# Substitutions in a minibinder against a Zymomonas monooxygenase

The target was the antibiotic biosynthesis monooxygenase of Zymomonas.

Target sequence: MTNAIDIVASVQAKEGHEAEVEKIMKAAVPPSRAEAGNVKYDVHKDLQHKGHFVFIERWANNAAIGEHGATPHFQKLVHDLEPISDGLDVVFLECLTEKSLA

Starting binder sequence: GLRRFLRQKRRRMRELAREYRRLARLFRELKAAPPRSRVHARELEEAAQETQLQMFIVFLAFLKTRRQAKRIEEAIRRGAGGRESRAIIRAFQ

This is the structural model for those sequences.
């Protein structure tokens, strides 16, 4: 009965750190996808802006998002990005055109 | 100026830290509460889940505010002029 939640999380790498930020963000994908409540977790390179990367995520419910925020791999991601980027900019989204079957 | 703006950011960080601690206490209380019925057990679990989500949201806000404060501190150390100071304030408002 709980609605899935979409997340868009953006990172701007500092100049000269683009490859390292990409590597760090890619490393977060397998452990995040392994979480029971994760429906989708992908990292994307912005094709228009150098060094700008975006996670596009879907989580089964609020509990899944809360649990994700508490994981060691999320905390490591935040820590590793801090010195070489502008950090995560996170938007929580409700899909307004959701299909009845997930 | 930048020093007043920095104090504003530091105050916001303290507010977020207090809210996080409040939510953490509530979360522990909800997890420890003995359920009185199947309906009550579900209500407790739903409240705990919502609380944990709010903890995450507050944590992200804290991290953003902390980074902004560090940028302001660096600008103060550099002796940023009025133009740069106003730009920083506009950017982080």
């Amino acid at each position: 009965m709980t609605n899935a939640i979409d997340i868009v999380a953006s990172v701007q790498a500092k100049e000269g750190h683009e490859a390292e930020v990409e590597k760090i963000m890619k490393a977060a994908v397998p452990p995040s996808r392994a979480e029971a409540g994760n429906v989708k977790y992908d990292v994307h390179k912005d094709l228009q802006h150098k060094g700008h990367f975006v996670f596009i995520e879907r989580w089964a419910n609020n509990a899944a998002i809360g649990e994700h925020g508490a994981t060691p791999h999320f905390q490591k991601l935040v820590h590793d990005l801090e010195p070489i980027s502008d950090g995560l900019d996170v938007v929580f989204l409700e899909c307004l055109t959701e299909k009845s079957l997930a | 100026g930048l020093r007043r703006f920095l104090r504003q950011k530091r105050r916001r960080m303290r507010e977020l830290a207090r809210e996080y601690r409040r939510l953490a206490r509530l979360f522990r209380e909800l997890k420890a509460a003995p359920p009185r019925s199947r309906v009550h057990a579900r209500e407790l679990e739903e409240a705990a889940q919502e609380t944990q989500l709010q903890m995450f949201i507050v944590f992200l806000a804290f991290l953003k505010t902390r980074r902004q404060a560090k940028r302001i501190e660096e600008a103060i150390r550099r002796g940023a002029g009025g133009r740069e100071s106003r730009a920083i304030i506009r950017a982080f408002q």

All structures and binding outcomes here were predicted by computer, not measured.

1. The first variant, K70H, replaced Lys70 in the binder's second helix, which formed a salt bridge with the target's Glu82. The takeaway was that predicted binding held steady, so the starting design remained the baseline. His70 made no lasting contact with the target, suggesting that the salt bridge had contributed little.

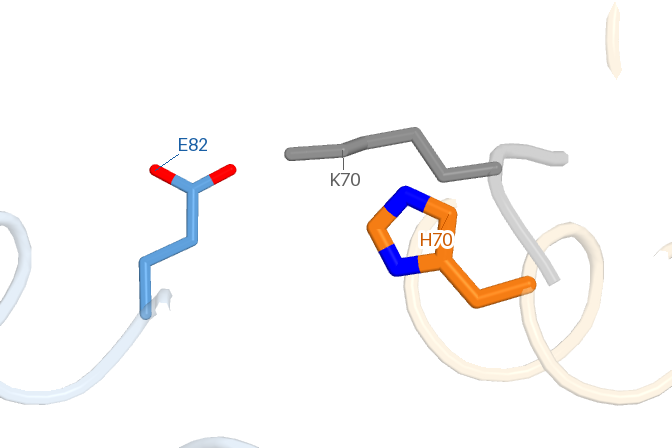
K70H beside target Glu82, with the old side chain in gray, the new one in orange and the target in blue. Each close-up shows one of several predicted models, with close polar atoms joined by dashes; the text counts only contacts that most of the models share.

2. L53V shortened Leu53, which lay on the same helix and rested against the target's helical residues Asn62 and Ile65. In short, the prediction was for no real change, and the baseline stood. Val53 touched only Asn62, so a smaller nonpolar side chain was apparently adequate even without reaching Ile65.

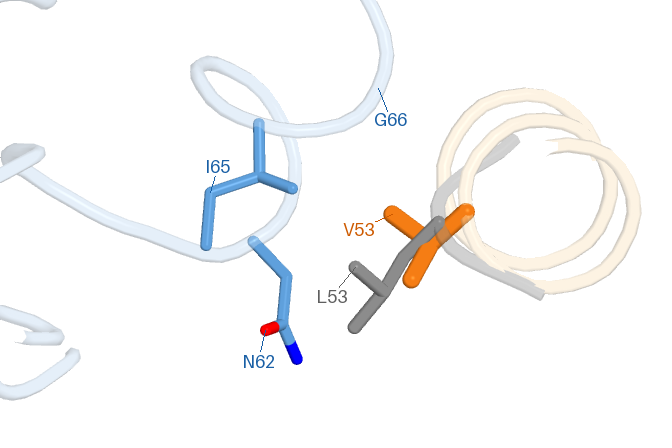
L53V with target residues Asn62, Ile65 and Gly66.

3. L53E put a carboxylate in place of that leucine, next to target Asn62 and Ile65. It seemed to hurt predicted binding and was set aside. Glu53 touched target Asn62 and Ala63, hydrogen-bonding to the latter's backbone, but missed Ile65. Binder Phe56 also exchanged target Phe92 for Gly66. The hydrogen bond probably could not repay the cost of bringing a charge to a partly nonpolar surface.

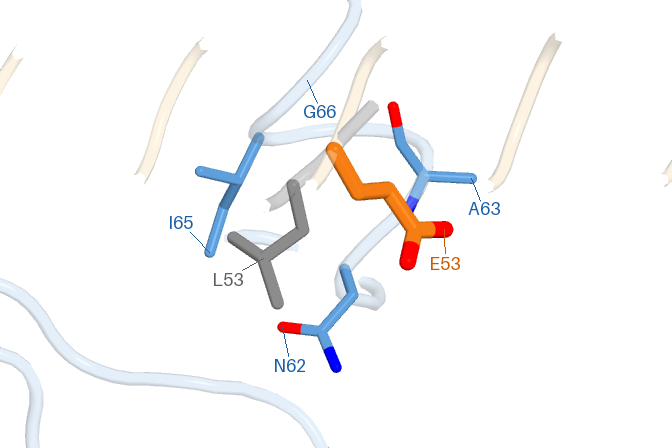
L53E with target residues Asn62, Ala63, Ile65 and Gly66.

4. L53F introduced an aromatic ring where Leu53 met target Asn62 and Ile65. The upshot was that predicted binding improved, and this variant became the baseline. Phe53 kept both contacts and also reached Phe92, on a target strand. The larger hydrophobic side chain probably helped by spanning the space between the target's helix and strand.

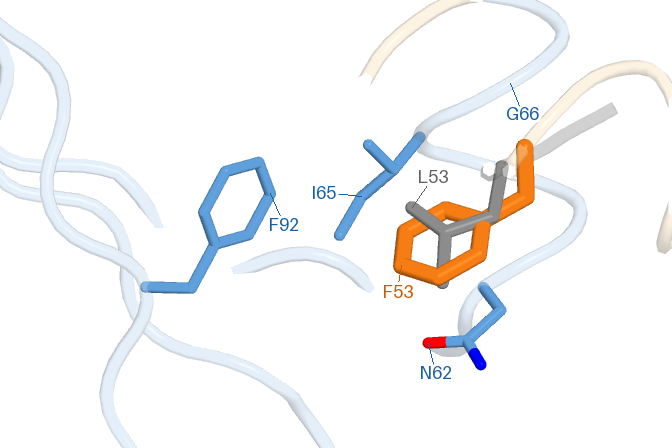
L53F with target residues Asn62, Ile65, Gly66 and Phe92.

5. H40N altered His40, which sat earlier in the binder's second helix and had no persistent target contact. In brief, binding was expected to stay about the same, and histidine was retained. Asn40 likewise found no partner, as befitted a position outside the interface. Binder Arg67 lost a hydrogen bond to the backbone of target Asp86, at no evident cost.

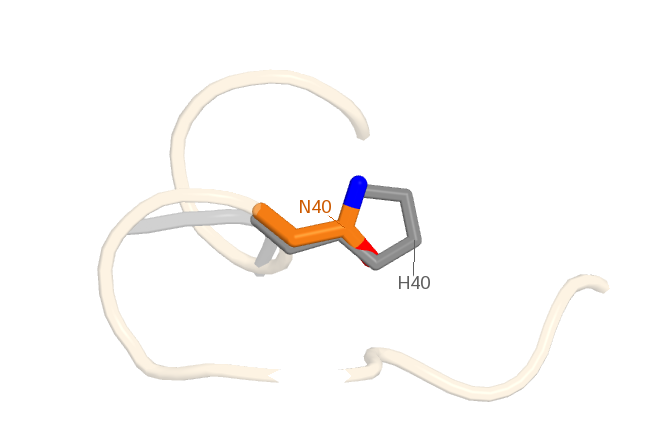
H40N, with no target residue near enough to be drawn.

6. L63P placed proline at binder Leu63, which leaned on Val78 in a target helix. This appeared to hurt predicted binding severely, and the baseline was unchanged. Pro63 had no stable target contact, and binder Leu60 shifted from target Phe92 to Phe74, although binder Arg67 gained a salt bridge to target Glu82. Proline lacks the amide hydrogen needed for helical hydrogen bonding, so it probably disturbed the helix as well as removing a hydrophobic contact.

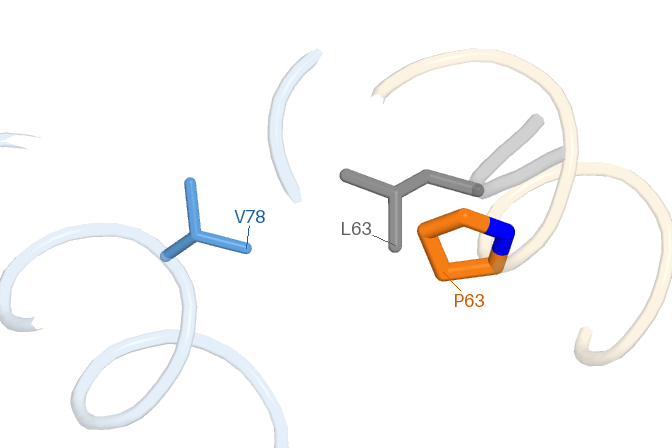
L63P beside target Val78.

7. R67L replaced binder Arg67, which lay against target Asp86 and hydrogen-bonded to the strand backbone at Asp86 and Leu88. The result was an improvement in computed binding, making L53F+R67L the baseline. Leu67 settled against target Gly87, and three other contacts appeared: binder Phe56 with target His68, binder Leu63 with target Leu88, and a salt bridge from binder Lys64 to target Asp89. Glycine leaves the backbone exposed, and a compact nonpolar group there may have let the whole helix seat better.

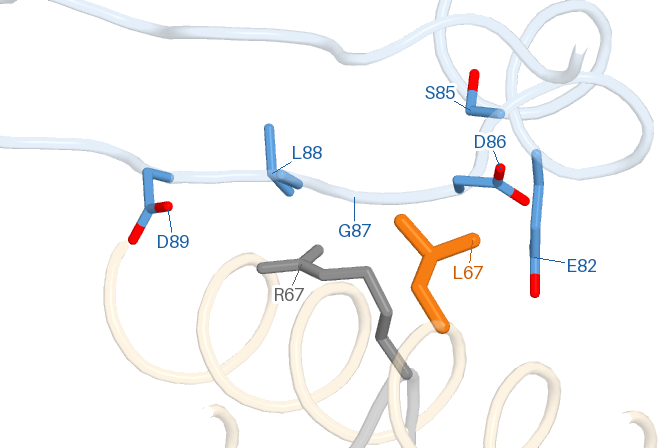
R67L with target Glu82 and the stretch from Ser85 to Asp89.

8. F53Y added a hydroxyl to binder Phe53, whose ring touched target Asn62, Ile65 and Phe92. Put briefly, weaker binding was predicted, and phenylalanine stayed. Tyr53 lost Phe92, and the three additional contacts that had accompanied R67L disappeared. Target Asp86 instead gained packing from binder Leu67 and a salt bridge from binder Arg71. The polar hydroxyl probably fitted poorly where the ring had met Phe92.

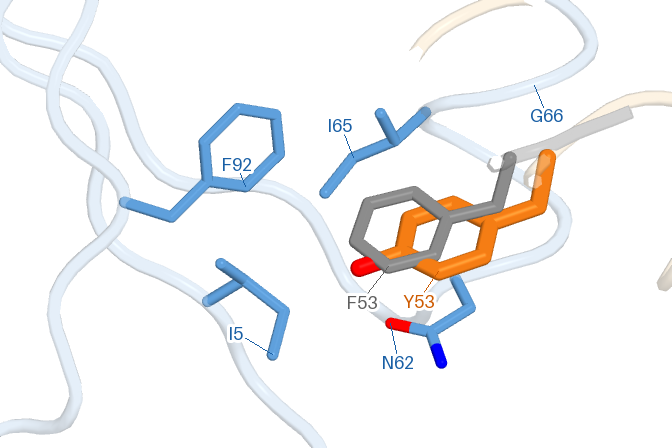
F53Y with target residues Ile5, Asn62, Ile65, Gly66 and Phe92.

9. F59Y made the same chemical change at binder Phe59, which lay against the target's helical Phe74 and Val78. It seemed to damage modelled binding greatly and was not kept. Tyr59 retained both partners, while contacts elsewhere shifted just as they had with F53Y. The contacts alone did not explain so large a penalty, though the hydroxyl may have been shielded from water without finding a hydrogen-bond partner.

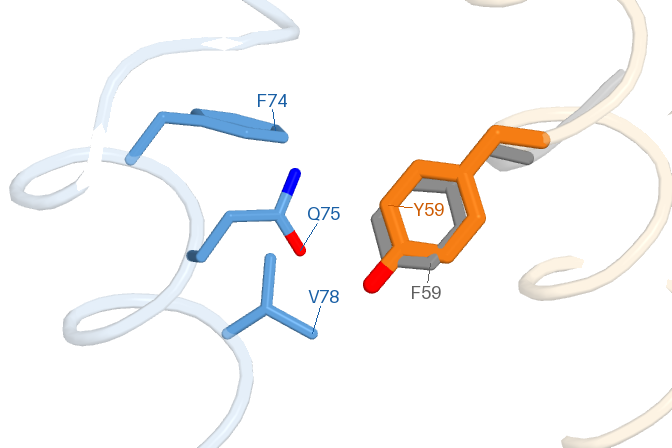
F59Y with target residues Phe74, Gln75 and Val78.

10. F56P substituted proline for binder Phe56, which contacted target Ile65, His68, Gly69, Phe74 and Phe92. The takeaway was a sharp deterioration in predicted binding, leaving the baseline in place. Pro56 reached only Ile65 and Gly69, and binder Leu60 traded target Phe92 for Phe74. Loss of a central aromatic ring and strain in the helix probably both contributed, but this variant could not separate them.

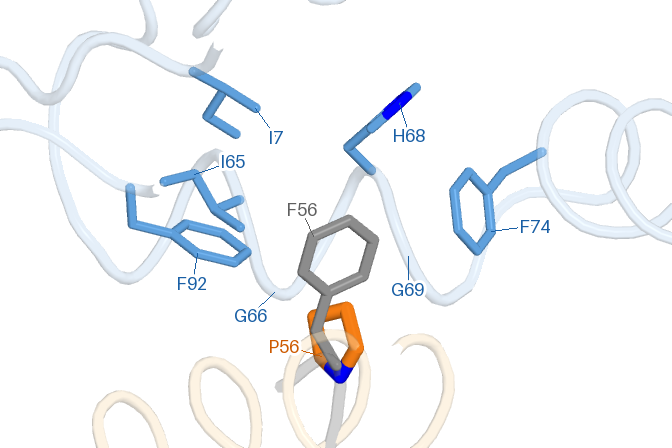
F56P amid target residues including Ile65, His68, Gly69, Phe74 and Phe92.

11. R71A trimmed binder Arg71, which rested on target Asp86 and hydrogen-bonded to its backbone. In short, little change in binding was expected, and the substitution was not carried forward. Ala71 made no sustained contact with the target. The arginine's interactions were apparently dispensable, perhaps because water competes well for hydrogen bonds at the rim of an interface.

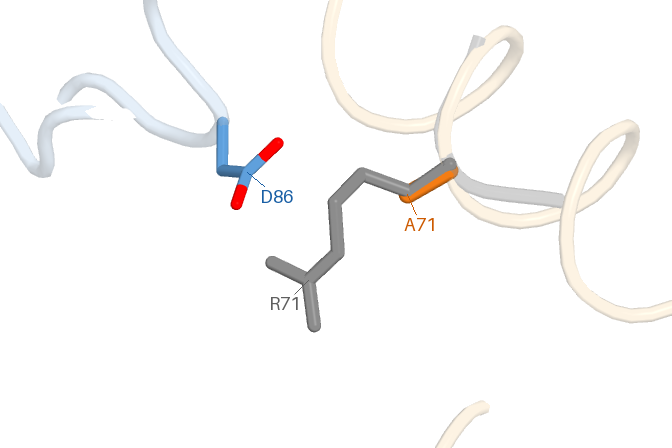
R71A beside target Asp86.

12. K70F put an aromatic ring at binder Lys70, which in this baseline only grazed target Glu82. The change appeared to weaken predicted binding, so lysine remained. Phe70 also just brushed Glu82. Binder Phe56, Leu63 and Lys64 lost their respective contacts with target His68, Leu88 and Asp89, while new contacts formed at target Glu67 and Asp86. The ring probably found little nonpolar surface to cover and may have unsettled the neighboring packing.

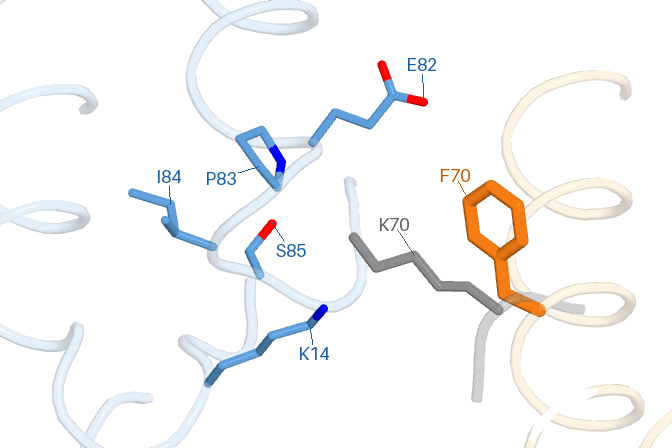
K70F with target residues Lys14, Glu82, Pro83, Ile84 and Ser85.

13. L60F enlarged binder Leu60, which sat on the target's strand residues Val90 and Phe92. The upshot was that computed binding deteriorated, and the baseline stood. Phe60 touched target Phe74, Leu88 and Val90 but not Phe92, while binder Phe53 gained target Ile5. Despite these added neighbors, the ring was probably too bulky to sit comfortably in the leucine's place.

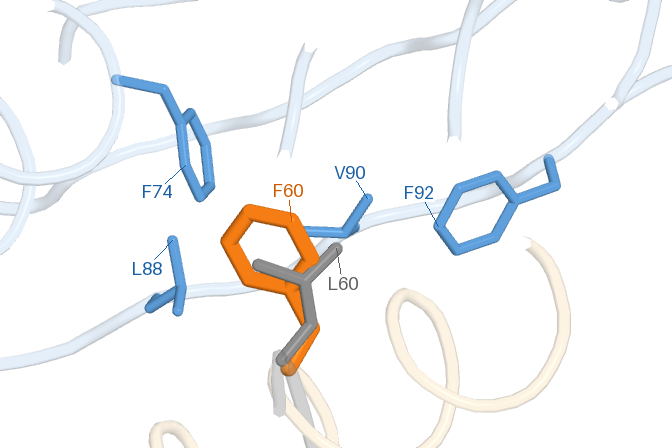
L60F with target residues Phe74, Leu88, Val90 and Phe92.

14. L63T introduced threonine at binder Leu63, which by now contacted target Val78, Glu82 and Leu88. In brief, the prediction was for poorer binding, and leucine was kept. Thr63 reached only Val78, and among other shifts binder Leu67 moved from target Gly87 to Asp86. Shorter, more polar and less suited to a helix, threonine probably could not bridge the target's helix and strand as leucine had.

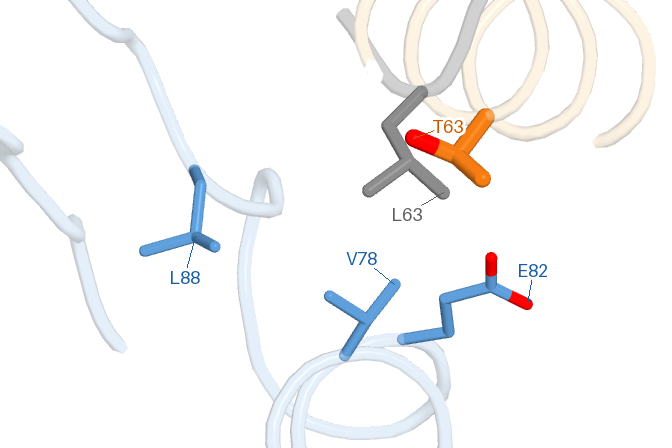
L63T with target residues Val78, Glu82 and Leu88.

15. R71S placed a small polar residue at binder Arg71, the partner of target Asp86 and its backbone. It seemed not to matter for predicted binding, and the baseline was retained. Ser71 scarcely reached Asp86, which supported the inference from alanine that this contact was optional.

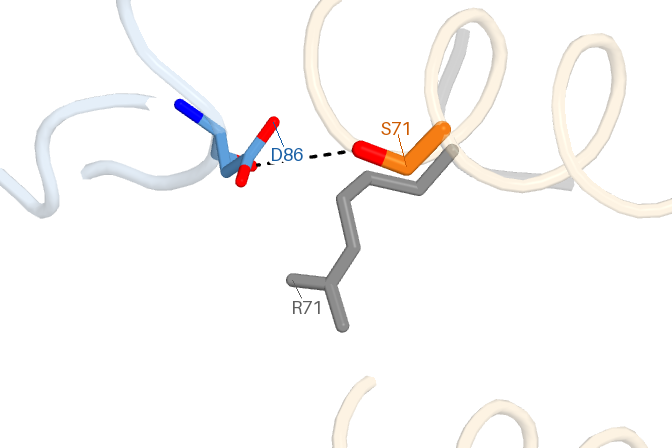
R71S beside target Asp86.

16. I57Y exchanged binder Ile57, which touched target Phe92, for tyrosine. The result was a large decline in predicted binding, and the variant was dropped. Tyr57 still touched Phe92, but binder Phe56, Leu63 and Leu67 lost target His68, Leu88 and Gly87, respectively. A new salt bridge from binder Arg71 to target Asp86 did not compensate. The larger side chain may have kept the helix from seating closely.

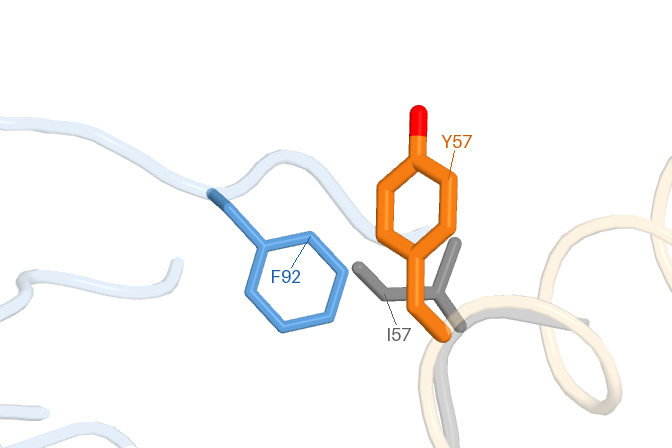
I57Y beside target Phe92.

17. R71K preserved the positive charge of binder Arg71 while changing the group that hydrogen-bonded to the backbone of target Asp86. Put briefly, binding was predicted to be much the same, and arginine stayed. Lys71 lay against Asp86 and formed a salt bridge with it. Since arginine, alanine, serine and lysine all fared alike, this position probably contributed little.

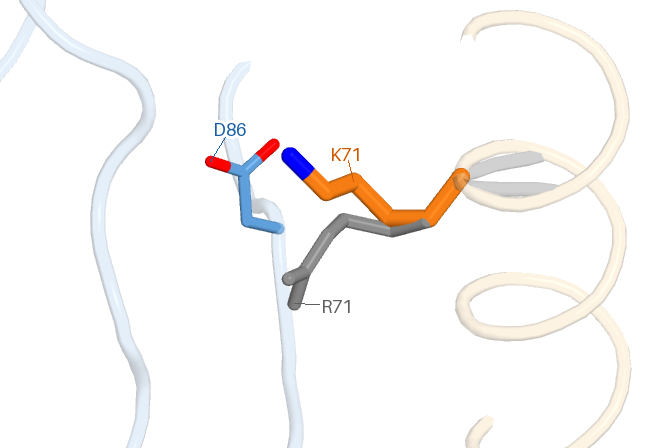
R71K beside target Asp86.

18. L60E brought a negative charge to binder Leu60, on target Val90 and Phe92. It appeared to harm modelled binding severely and was not adopted. Glu60 kept only Val90. Elsewhere, packing on target His68, Leu88 and Gly87 gave way to contacts at Glu67 and Asp86, and binder Arg71 approached the like charge of target Lys14. The likeliest cause was the cost of stripping water from a carboxylate against a hydrophobic surface.

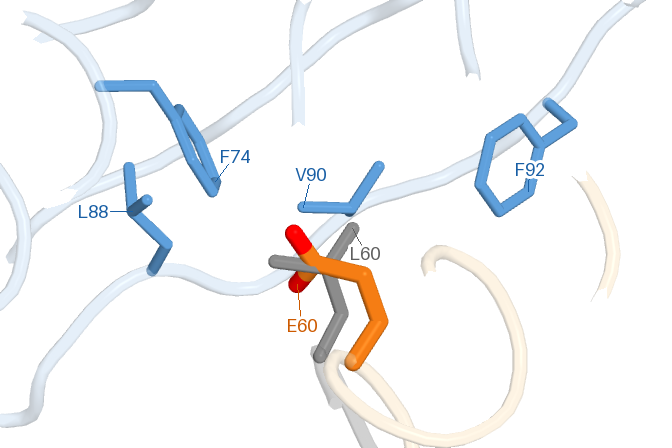
L60E with target residues Phe74, Leu88, Val90 and Phe92.

19. L60A reduced the side chain of the same leucine, against target Val90 and Phe92, to a methyl group. The takeaway was that predicted binding held steady, and the baseline was unchanged. Ala60 maintained both contacts. The binder lost some packing at target His68, Val78 and Gly87 but gained interactions with Asp86. Position 60 therefore seemed to need a nonpolar residue that avoided crowding, without requiring leucine's full size.

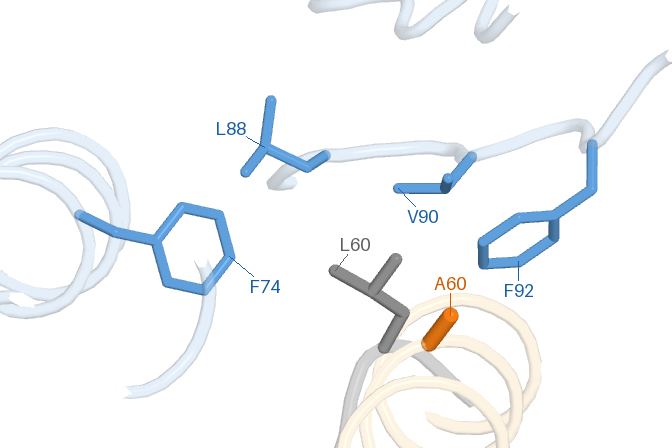
L60A with target residues Phe74, Leu88, Val90 and Phe92.

The best design overall was L53F+R67L, which had a confidently modelled interface and was predicted to bind far better than the starting design.

Final binder sequence: GLRRFLRQKRRRMRELAREYRRLARLFRELKAAPPRSRVHARELEEAAQETQFQMFIVFLAFLKTRLQAKRIEEAIRRGAGGRESRAIIRAFQ

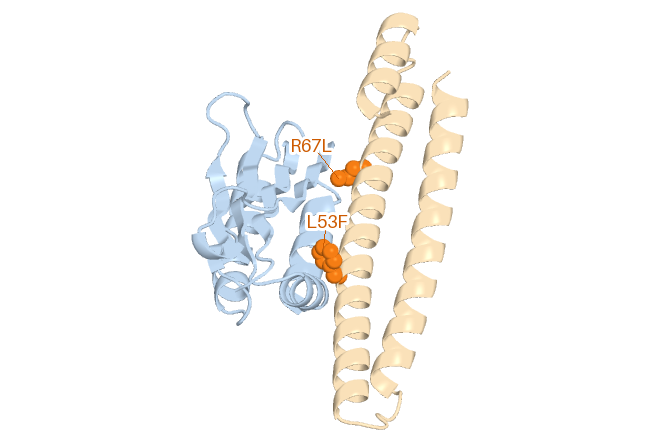
The final complex, with the target in pale blue, the binder in pale orange and the substituted side chains Phe53 and Leu67 as orange spheres.

Against this target, the predictions favored a binder helix whose hydrophobic face covered both helical and strand residues. Phenylalanine was preferred at binder positions 53, 56 and 59, together covering target Ile65, Phe74, Val78 and Phe92. Aliphatic residues completed the face: isoleucine at 57 against target Phe92, leucine or alanine at 60 over target Val90 and Phe92, leucine at 63 between target Val78 and Leu88, and leucine at 67 against target Gly87. Binder positions 40 and 71 tolerated every substitution tried, and position 70 accepted histidine, suggesting that peripheral salt bridges mattered less than nonpolar fit.

The predictions disfavored glutamate at binder positions 53 and 60, tyrosine at 53, 57 and 59, phenylalanine at 60 and 70, threonine at 63, and proline at 56 and 63. Overall, they favored an unbroken helix with nonpolar side chains sized to each site, and with charges and hydroxyls kept out of the central contact surface.